The target is the ADP-ribose pyrophosphatase YjhB, a NUDIX family protein from Sediminihabitans luteus.

Target sequence: MAGRDATVHRRGRVHEHHAPGWLPAGSRADVVRDPGGDVPSPTCLVRLLLERDGEVFCVPREDGATRLDLPTRVVGALDPQVVADALAREVVGHGARPELLGYVRNVVTTPDAGYPWPAPLAHFTVWAVRGVPAVAGTWVPVHDLRERHWWPLVGTV

Starting nanobody, numbered sequentially along the chain: QVQLQESGGGLVQAGGSLRLSCAASGSTSGLISMGWYRQAPGKQRELVAHSFVGWRIDYADSVKGRFTISRDNAKNTVYLQMNSLKPEDTAVYYCNARFVGENDGAISYWGQGTQVTVSS

Predicted starting complex, target first:
């Protein structure tokens, strides 16, 4: 598989963001690699990982920031698989077959008023897909995204 | 860039009804929630109703049973049906939308507000 190495891509918790600044005090974010595993509950968001030759396909964030990230969609009350399939169809067209790679898991026991996700657990899944993008975006070298909280799913920390 | 466009405010007699609308422009793939806040003269802005996409609706106690928030996902639009209006409901009503930001945090966008005036 292009861009991946069996010695790097173990199953399980591959990273912990201890007390990250983007979560309420006393929280953590786990990065869990679970290719082909069960979709975790609750799943709040899906991200699409489209890799080619050490690069990943990215789009601007919806907040208008200049920083790029993977294509993303909030799940809401829908089935996460249905949302992942719809996002993949939008990005790479019909016949897309997204497969769960893993997720970031927020562990937040004391949410504050600004925290918008379920507590104590919320999952933000990453789904691998193959294909040619059908939407505008940018191929970004994977190592240029190492500051993204999900990056340990694809890189060595 | 996300822009919010409110409509539906106006003058109405006590006991009457109004329906507010707020449409969000741009992609909704990162939309977490949409809702309404209001601000009366001399008061702080307060929650009226907020709909988290697909899982939770919050209402202020003062509007429960009289106001209903709903959403049209195809149009990226949230509605506030306001029934049994009281003079105390007089305020500028602001649309609020929250989108996924960096590291799955939330970023708020606000409309310019629409005036609701309830005469006795």
């Amino acid at each position: 598989m292009a861009g991946r190495d069996a010695t790097v891509h173990r199953r399980g918790r591959v990273h912990e963001h201890h007390a990250p600044g983007w979560l309420p005090a006393g929280s953590r974010a786990d990065v869990v690699r679970d290719p082909g595993g069960d979709v975790p509950s609750p799943t709040c968001l899906v991200r699409l990982l489209l890799e080619r030759d050490g690069e990943v396909f990215c789009v601007p964030r919806e907040d208008g920031a200049t920083r790029l990230d993977l294509p993303t969609r909030v799940v809401g009350a829908l089935d996460p698989q249905v949302v992942a399939d719809a996002l993949a169809r939008e990005v790479v067209g019909h016949g897309a077959r997204p497969e769960l790679l893993g997720y970031v898991r927020n562990v937040v026991t004391t949410p504050d008023a600004g925290y918008p996700w379920p507590a104590p657990l919320a999952h933000f899944t990453v789904w691998a897909v193959r294909g040619v993008p059908a939407v505008a975006g940018t191929w970004v070298p994977v190592h240029d995204l190492r500051e993204r909280h999900w990056w340990p799913l694809v890189g060595t920390v | 860039q996300v822009q919010l466009q409110e409509s539906g405010g106006g003058l109405v007699q006590a006991g009457g009804s109004l329906r507010l609308s707020c449409a969000a422009s741009g992609s909704t793939s990162g939309l977490i929630s949409m809702g309404w806040y209001r601000q009366a003269p001399g008061k702080q802005r307060e929650l009226v109703a907020h709909s988290f996409v697909g899982w939770r609706i919050d209402y202020a106690d003062s509007v429960k049973g009289r106001f209903t928030i709903s959403r049209d996902n195809a149009k990226n639009t949230v509605y506030l049906q306001m029934n049994s209006l009281k003079p105390e409901d007089t305020a500028v009503y602001y649309c609020n939308a929250r989108f996924v930001g960096e590291n799955d945090g939330a970023i708020s966008y606000w409309g310019q507000g629409t005036q609701v005036t309830v005469s006795s």

All structures and changes in binding described here come from computation, and none has been measured in the laboratory.

The edit S27→E, in the binder's CDR1, likely leaves complex formation unaffected. The serine forms a hydrogen bond with target E62, whereas the glutamate makes no lasting contact with the target. That bond appears dispensable, and the working design remains the starting sequence.

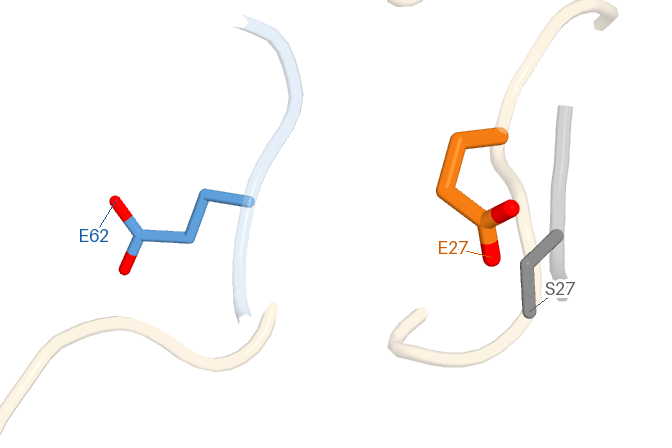
Binder edit S27→E near target E62, with the old side chain in gray, the new one in orange and target residues in blue. Each close-up shows one of several predicted models, with close polar atoms joined by dashes; some don't hold up in repeat predictions, and the text doesn't count them.

With D104→G, in CDR3, the interaction is predicted to be undermined. The aspartate forms a salt bridge with target R47, hydrogen-bonds to H149 and rests against F124, while its backbone bonds to W117. Glycine keeps only the backbone bond. A new salt bridge from binder E102 to target R148 evidently does not compensate, and D104 stays.

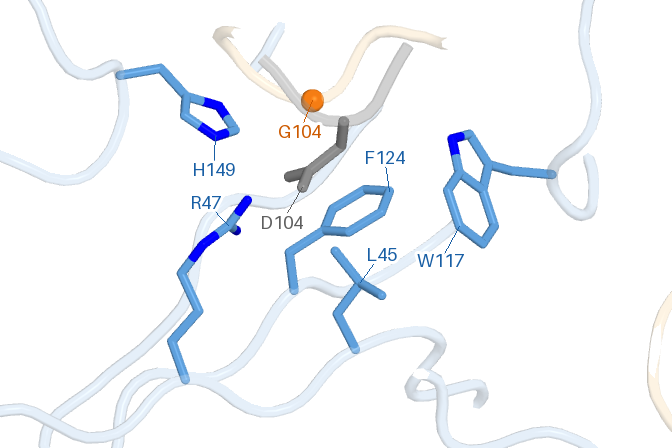
Binder edit D104→G, with target L45, R47, W117, F124 and H149.

If I32→Y were made in CDR1, binding would probably be compromised. Isoleucine lies against target P116 and W117. Tyrosine keeps both and also reaches V74, while binder N103 gains a hydrogen bond to target H149. These added contacts do not explain the decline, though a compact aliphatic side chain may fit here better than a polar ring. I32 is retained.

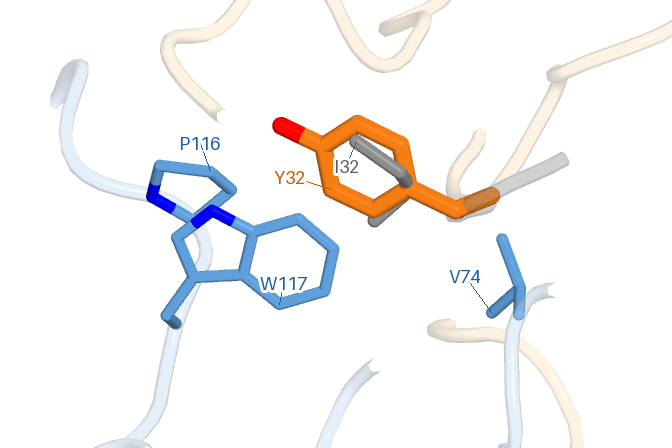
Binder edit I32→Y, with target V74, P116 and W117.

For F52→Y, in CDR2, the predicted effect on binding is favorable. Phenylalanine only grazes target P116, whereas tyrosine settles against it. Aromatic rings pair well with proline, so the closer contact may account for the gain. Y52 enters the working design.

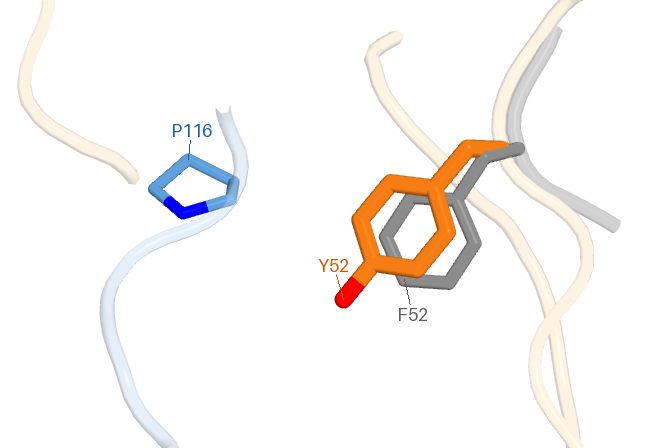
Binder edit F52→Y beside target P116.

The edit D104→L likely disfavors complex formation strongly. Leucine keeps the backbone bond to target W117 and touches the target's V104, F124 and H149, but it can form neither the salt bridge to R47 nor the hydrogen bond to H149. Binder N103 gains a backbone bond to target W22. Hydrophobic contact seems a poor substitute for the carboxylate, and the edit is dropped.

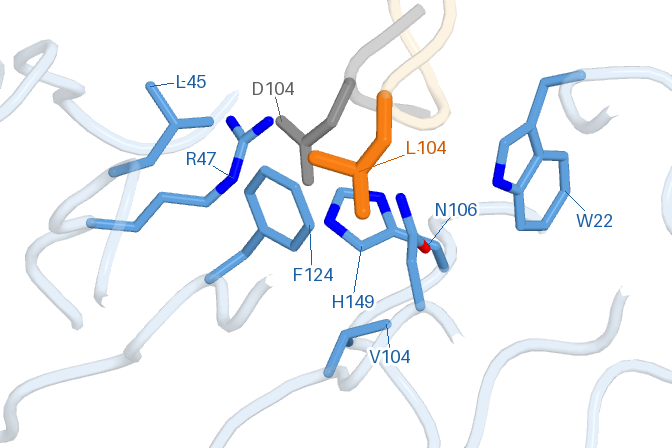
Binder edit D104→L, with target residues including R47, V104, F124 and H149.

With Y109→W, in CDR3, the interaction is expected to be undisturbed. Tyrosine hydrogen-bonds to the backbone of target D63, while tryptophan finds no stable partner. The bond seems to contribute little, and with nothing gained, Y109 stays.

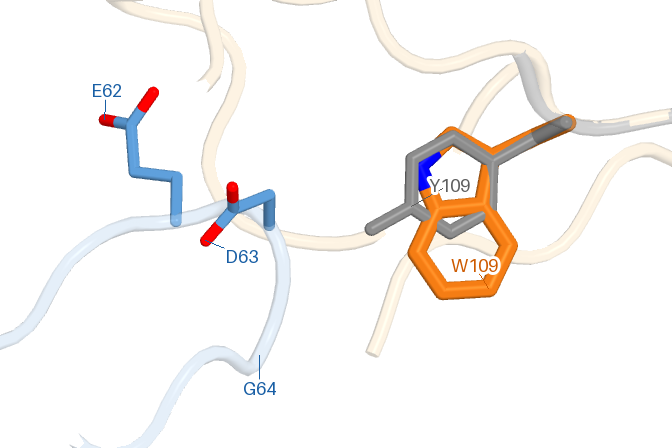
Binder edit Y109→W near target E62, D63 and G64.

If D104→P were made, binding would probably be severely compromised. The binder can no longer be placed reliably, so no new contacts can be described. Proline lacks the charge that pairs with target R47, has no backbone NH and restricts the loop's shape, any of which could contribute. The working design is unchanged.

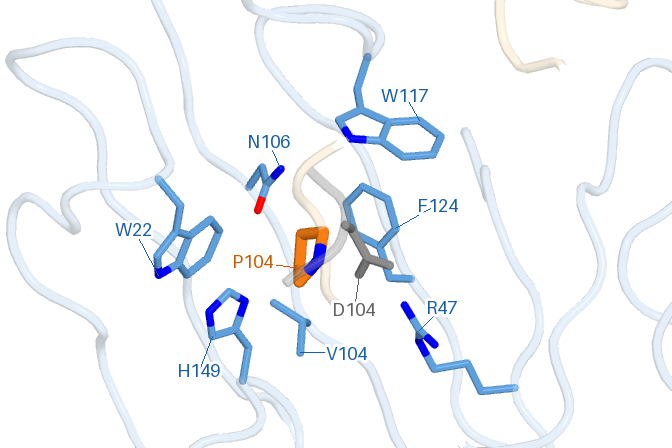
Binder edit D104→P, with target residues including R47, W117, F124 and H149.

For N103→G, in CDR3, the predicted effect on binding is unfavorable. Asparagine lies against target W22 and H149 and hydrogen-bonds to the H149 backbone. Glycine only brushes W22, R47 and H149. Although binder R98 gains a bond to the backbone of target A113 and binder D104 closes against H149, the lost side-chain contacts, and perhaps a looser loop, appear to matter more. N103 is kept.

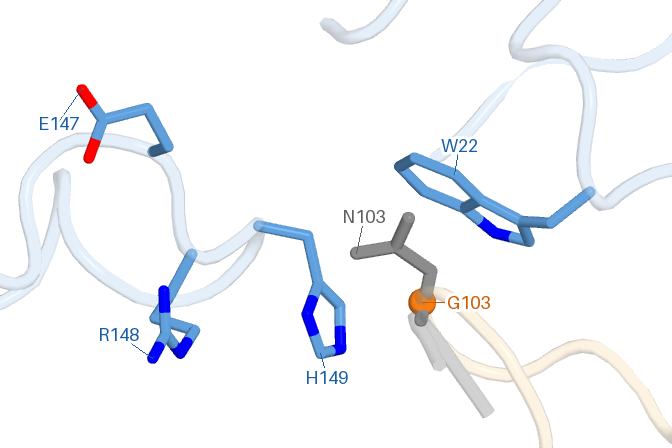
Binder edit N103→G, with target W22, E147, R148 and H149.

The edit G30→N, in CDR1, likely favors complex formation. Glycine makes only glancing contact with target E62 and V74. Asparagine fits against E62 and T72 and hydrogen-bonds to both. A small amide, able to donate and accept hydrogen bonds, plausibly suits this partly polar surface. N30 joins Y52 in the working design.

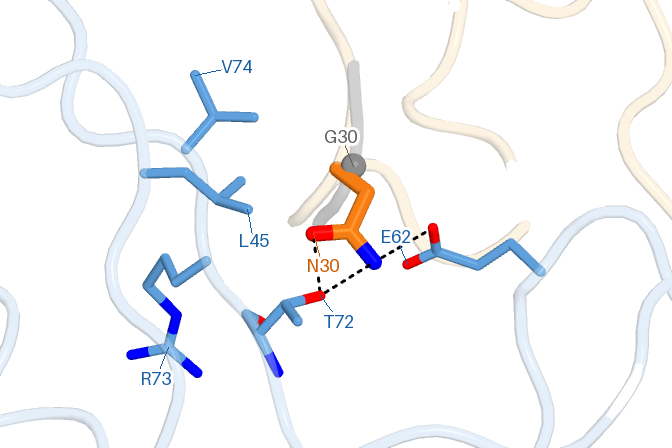
Binder edit G30→N, with target residues including E62, T72 and V74.

With the reversion Y52→F, the interaction is predicted to be undisturbed. Both rings now lie against target P116, although binder G101 loses its backbone bond to target R61. With N30 present, the tyrosine hydroxyl seems unnecessary, which cautions against crediting it with the earlier gain. The reversion offers no advantage, so Y52 remains.

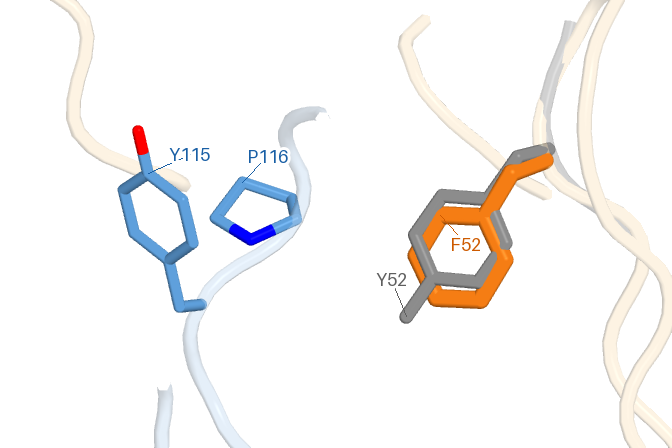
Binder edit Y52→F beside target Y115 and P116.

If Y109→N were made, binding would probably be untouched. The tyrosine's bond to the backbone of target D63 disappears, and asparagine forms no persistent contact in its place. Binder N30 also loses its hydrogen bond to target E62, which suggests that neither bond is essential. The edit is not adopted.

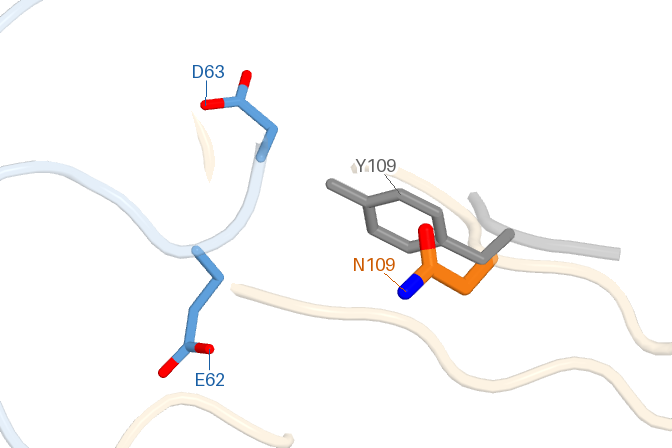
Binder edit Y109→N near target E62 and D63.

For D104→Q, the predicted effect on binding is strongly unfavorable. Glutamine preserves much of the aspartate's role, bonding to target H149, touching F124 and keeping the backbone bond to W117. However, it is longer and neutral, and the salt bridge to R47 is gone. In CDR1, binder S29 loses its backbone pairing with target V74, and N30 its bonds to E62 and T72. Polarity alone appears insufficient at position 104, so the aspartate stays.

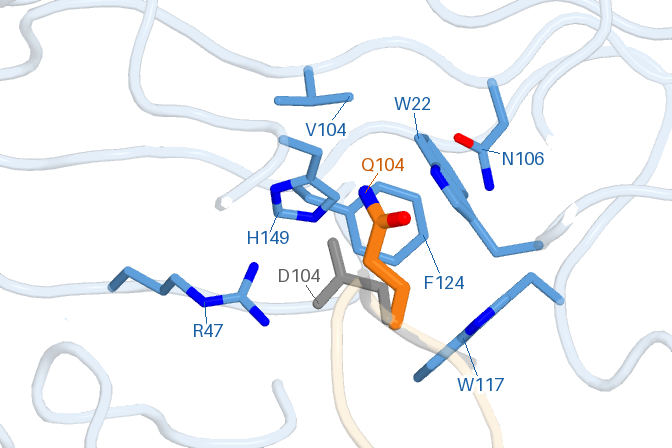
Binder edit D104→Q, with target residues including R47, W117, F124 and H149.

The edit V100→F, in CDR3, likely disfavors complex formation. Valine nestles against target L45 and W117, and phenylalanine extends further, to T72 and V74. Binder R98, N103 and D104 gain contacts, but S29 loses its backbone pairing with target V74, and N30 its bonds to E62 and T72. The ring may crowd the surface that CDR1 uses. V100 is retained.

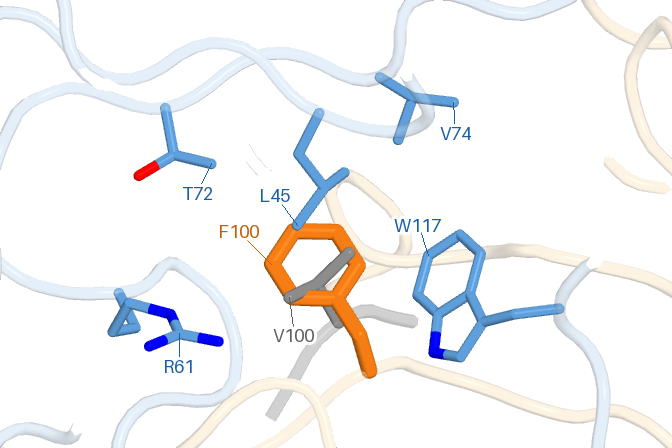
Binder edit V100→F, with target L45, R61, T72, V74 and W117.

With G101→W, in CDR3, the interaction is expected to be undisturbed. Glycine's backbone bond to target R61 gives way to contact between the tryptophan and R61 and D63. There seems to be room for a large side chain, but the exchange brings no net benefit, and G101 stays.

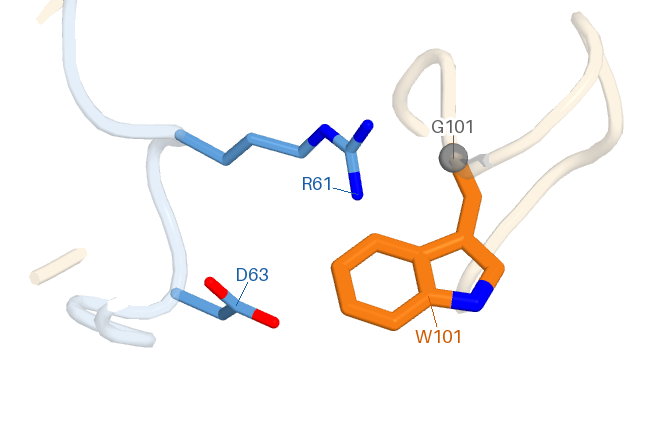
Binder edit G101→W beside target R61 and D63.

If Y109→V were made, binding would probably be untouched. Valine cannot reproduce the hydrogen bond to the backbone of target D63 and makes no sustained contact. Large, polar and small hydrophobic replacements have now fared alike, suggesting that this position carries little of the interface. The working design keeps Y109.

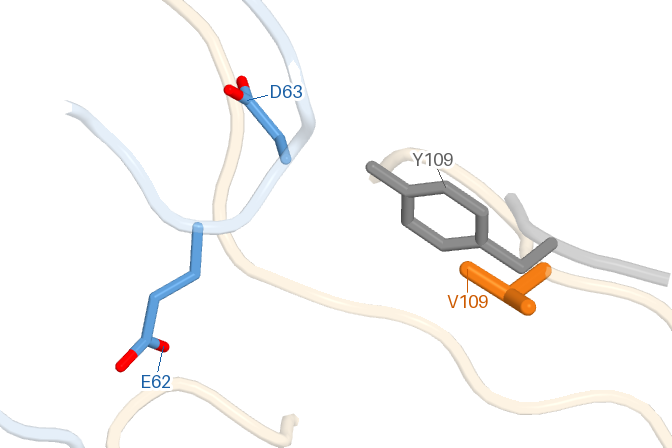
Binder edit Y109→V near target E62 and D63.

For E102→Y, in CDR3, the predicted effect on binding is unfavorable. Glutamate forms a salt bridge with target R67. Tyrosine instead lies against R61, R67 and R148, with a backbone bond to R148. Binder V100 and N103 gain hydrogen bonds, while S29 loses its pairing with target V74. Among so many arginines, a negative charge is probably worth more than a broad neutral contact. E102 is kept.

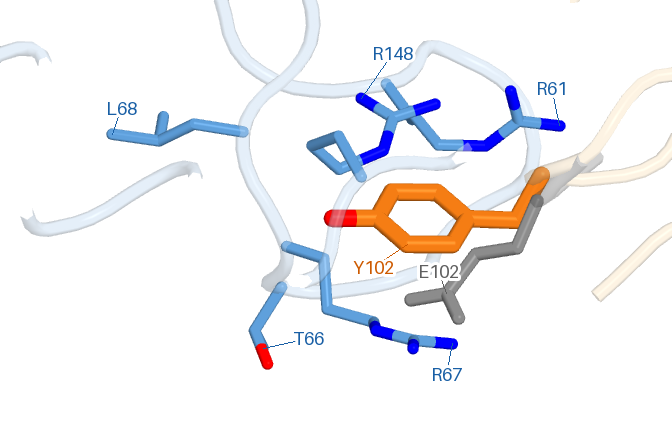
Binder edit E102→Y, with target residues including R61, R67 and R148.

The edit D104→M likely disfavors complex formation strongly. Methionine touches target W22, F124 and H149 and retains the backbone bond to W117, but gives up the salt bridge to R47 and the hydrogen bond to H149. Binder N30 also loses its bonds to target E62 and T72. Every replacement tried at position 104 removes the negative charge and fares worse, pointing to the pairing with R47 as the common cause. D104 stays.

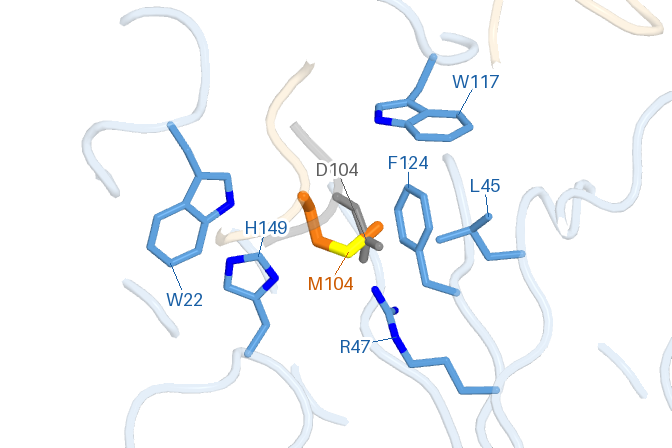
Binder edit D104→M, with target residues including W22, R47, F124 and H149.

With L31→P, in CDR1, the interaction is predicted to be reinforced. Leucine and proline both merely skim target V74, so direct contact does not explain the gain. Instead, the neighboring bonds rearrange. Binder T28 now bonds to target E62 through both backbone and side chain, N30 trades its bonds to E62 and T72 for one to the V74 backbone, and S29 gives up its pairing with V74. Proline may hold the loop in a shape that suits this arrangement. P31 enters the working design.

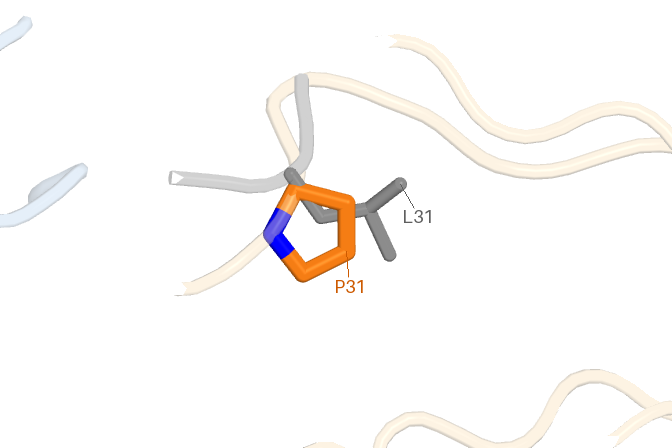
Binder edit L31→P, with no target residue close enough to be drawn.

The best design overall therefore carries G30→N, L31→P and F52→Y. Its interface is modelled with confidence, and it is predicted to bind far better than the starting nanobody.

Final sequence: QVQLQESGGGLVQAGGSLRLSCAASGSTSNPISMGWYRQAPGKQRELVAHSYVGWRIDYADSVKGRFTISRDNAKNTVYLQMNSLKPEDTAVYYCNARFVGENDGAISYWGQGTQVTVSS

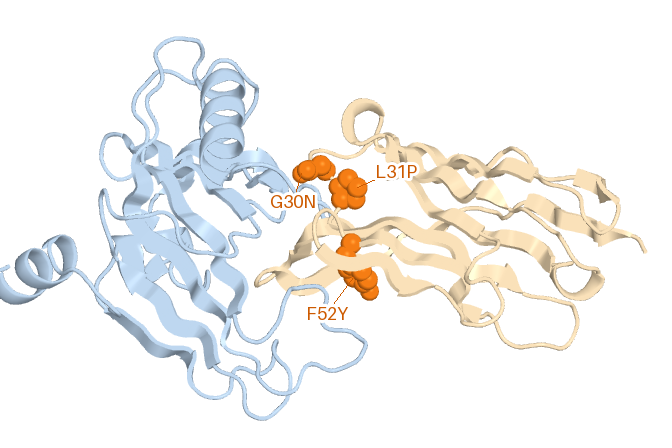
The final complex, with the target in pale blue, the binder in pale orange and the side chains changed by G30→N, L31→P and F52→Y as orange spheres.

Against this target, the predictions favor above all an aspartate at binder position 104, pairing with target R47 and bonding to H149 beside F124. They also favor an acidic residue at 102, near the target's R61 and R67, and asparagine at 103, against W22. The target's hydrophobic surface around L45, P116 and W117 is best met by compact aliphatic side chains at binder positions 32 and 100, with either tyrosine or phenylalanine at 52 against P116. Binder W55 covers target W117 and P118, though its importance is untested. In CDR1, the predictions favor asparagine at 30 and proline at 31, with T28 and S29 bonding to target E62.

Binder positions 27, 101 and 109 tolerate the replacements tried but gain nothing from them. The changes to avoid are removing the charge at 102 or 104, trimming N103 to glycine, and placing aromatic rings at 32 or 100, where touching more of the target comes with weaker predicted binding.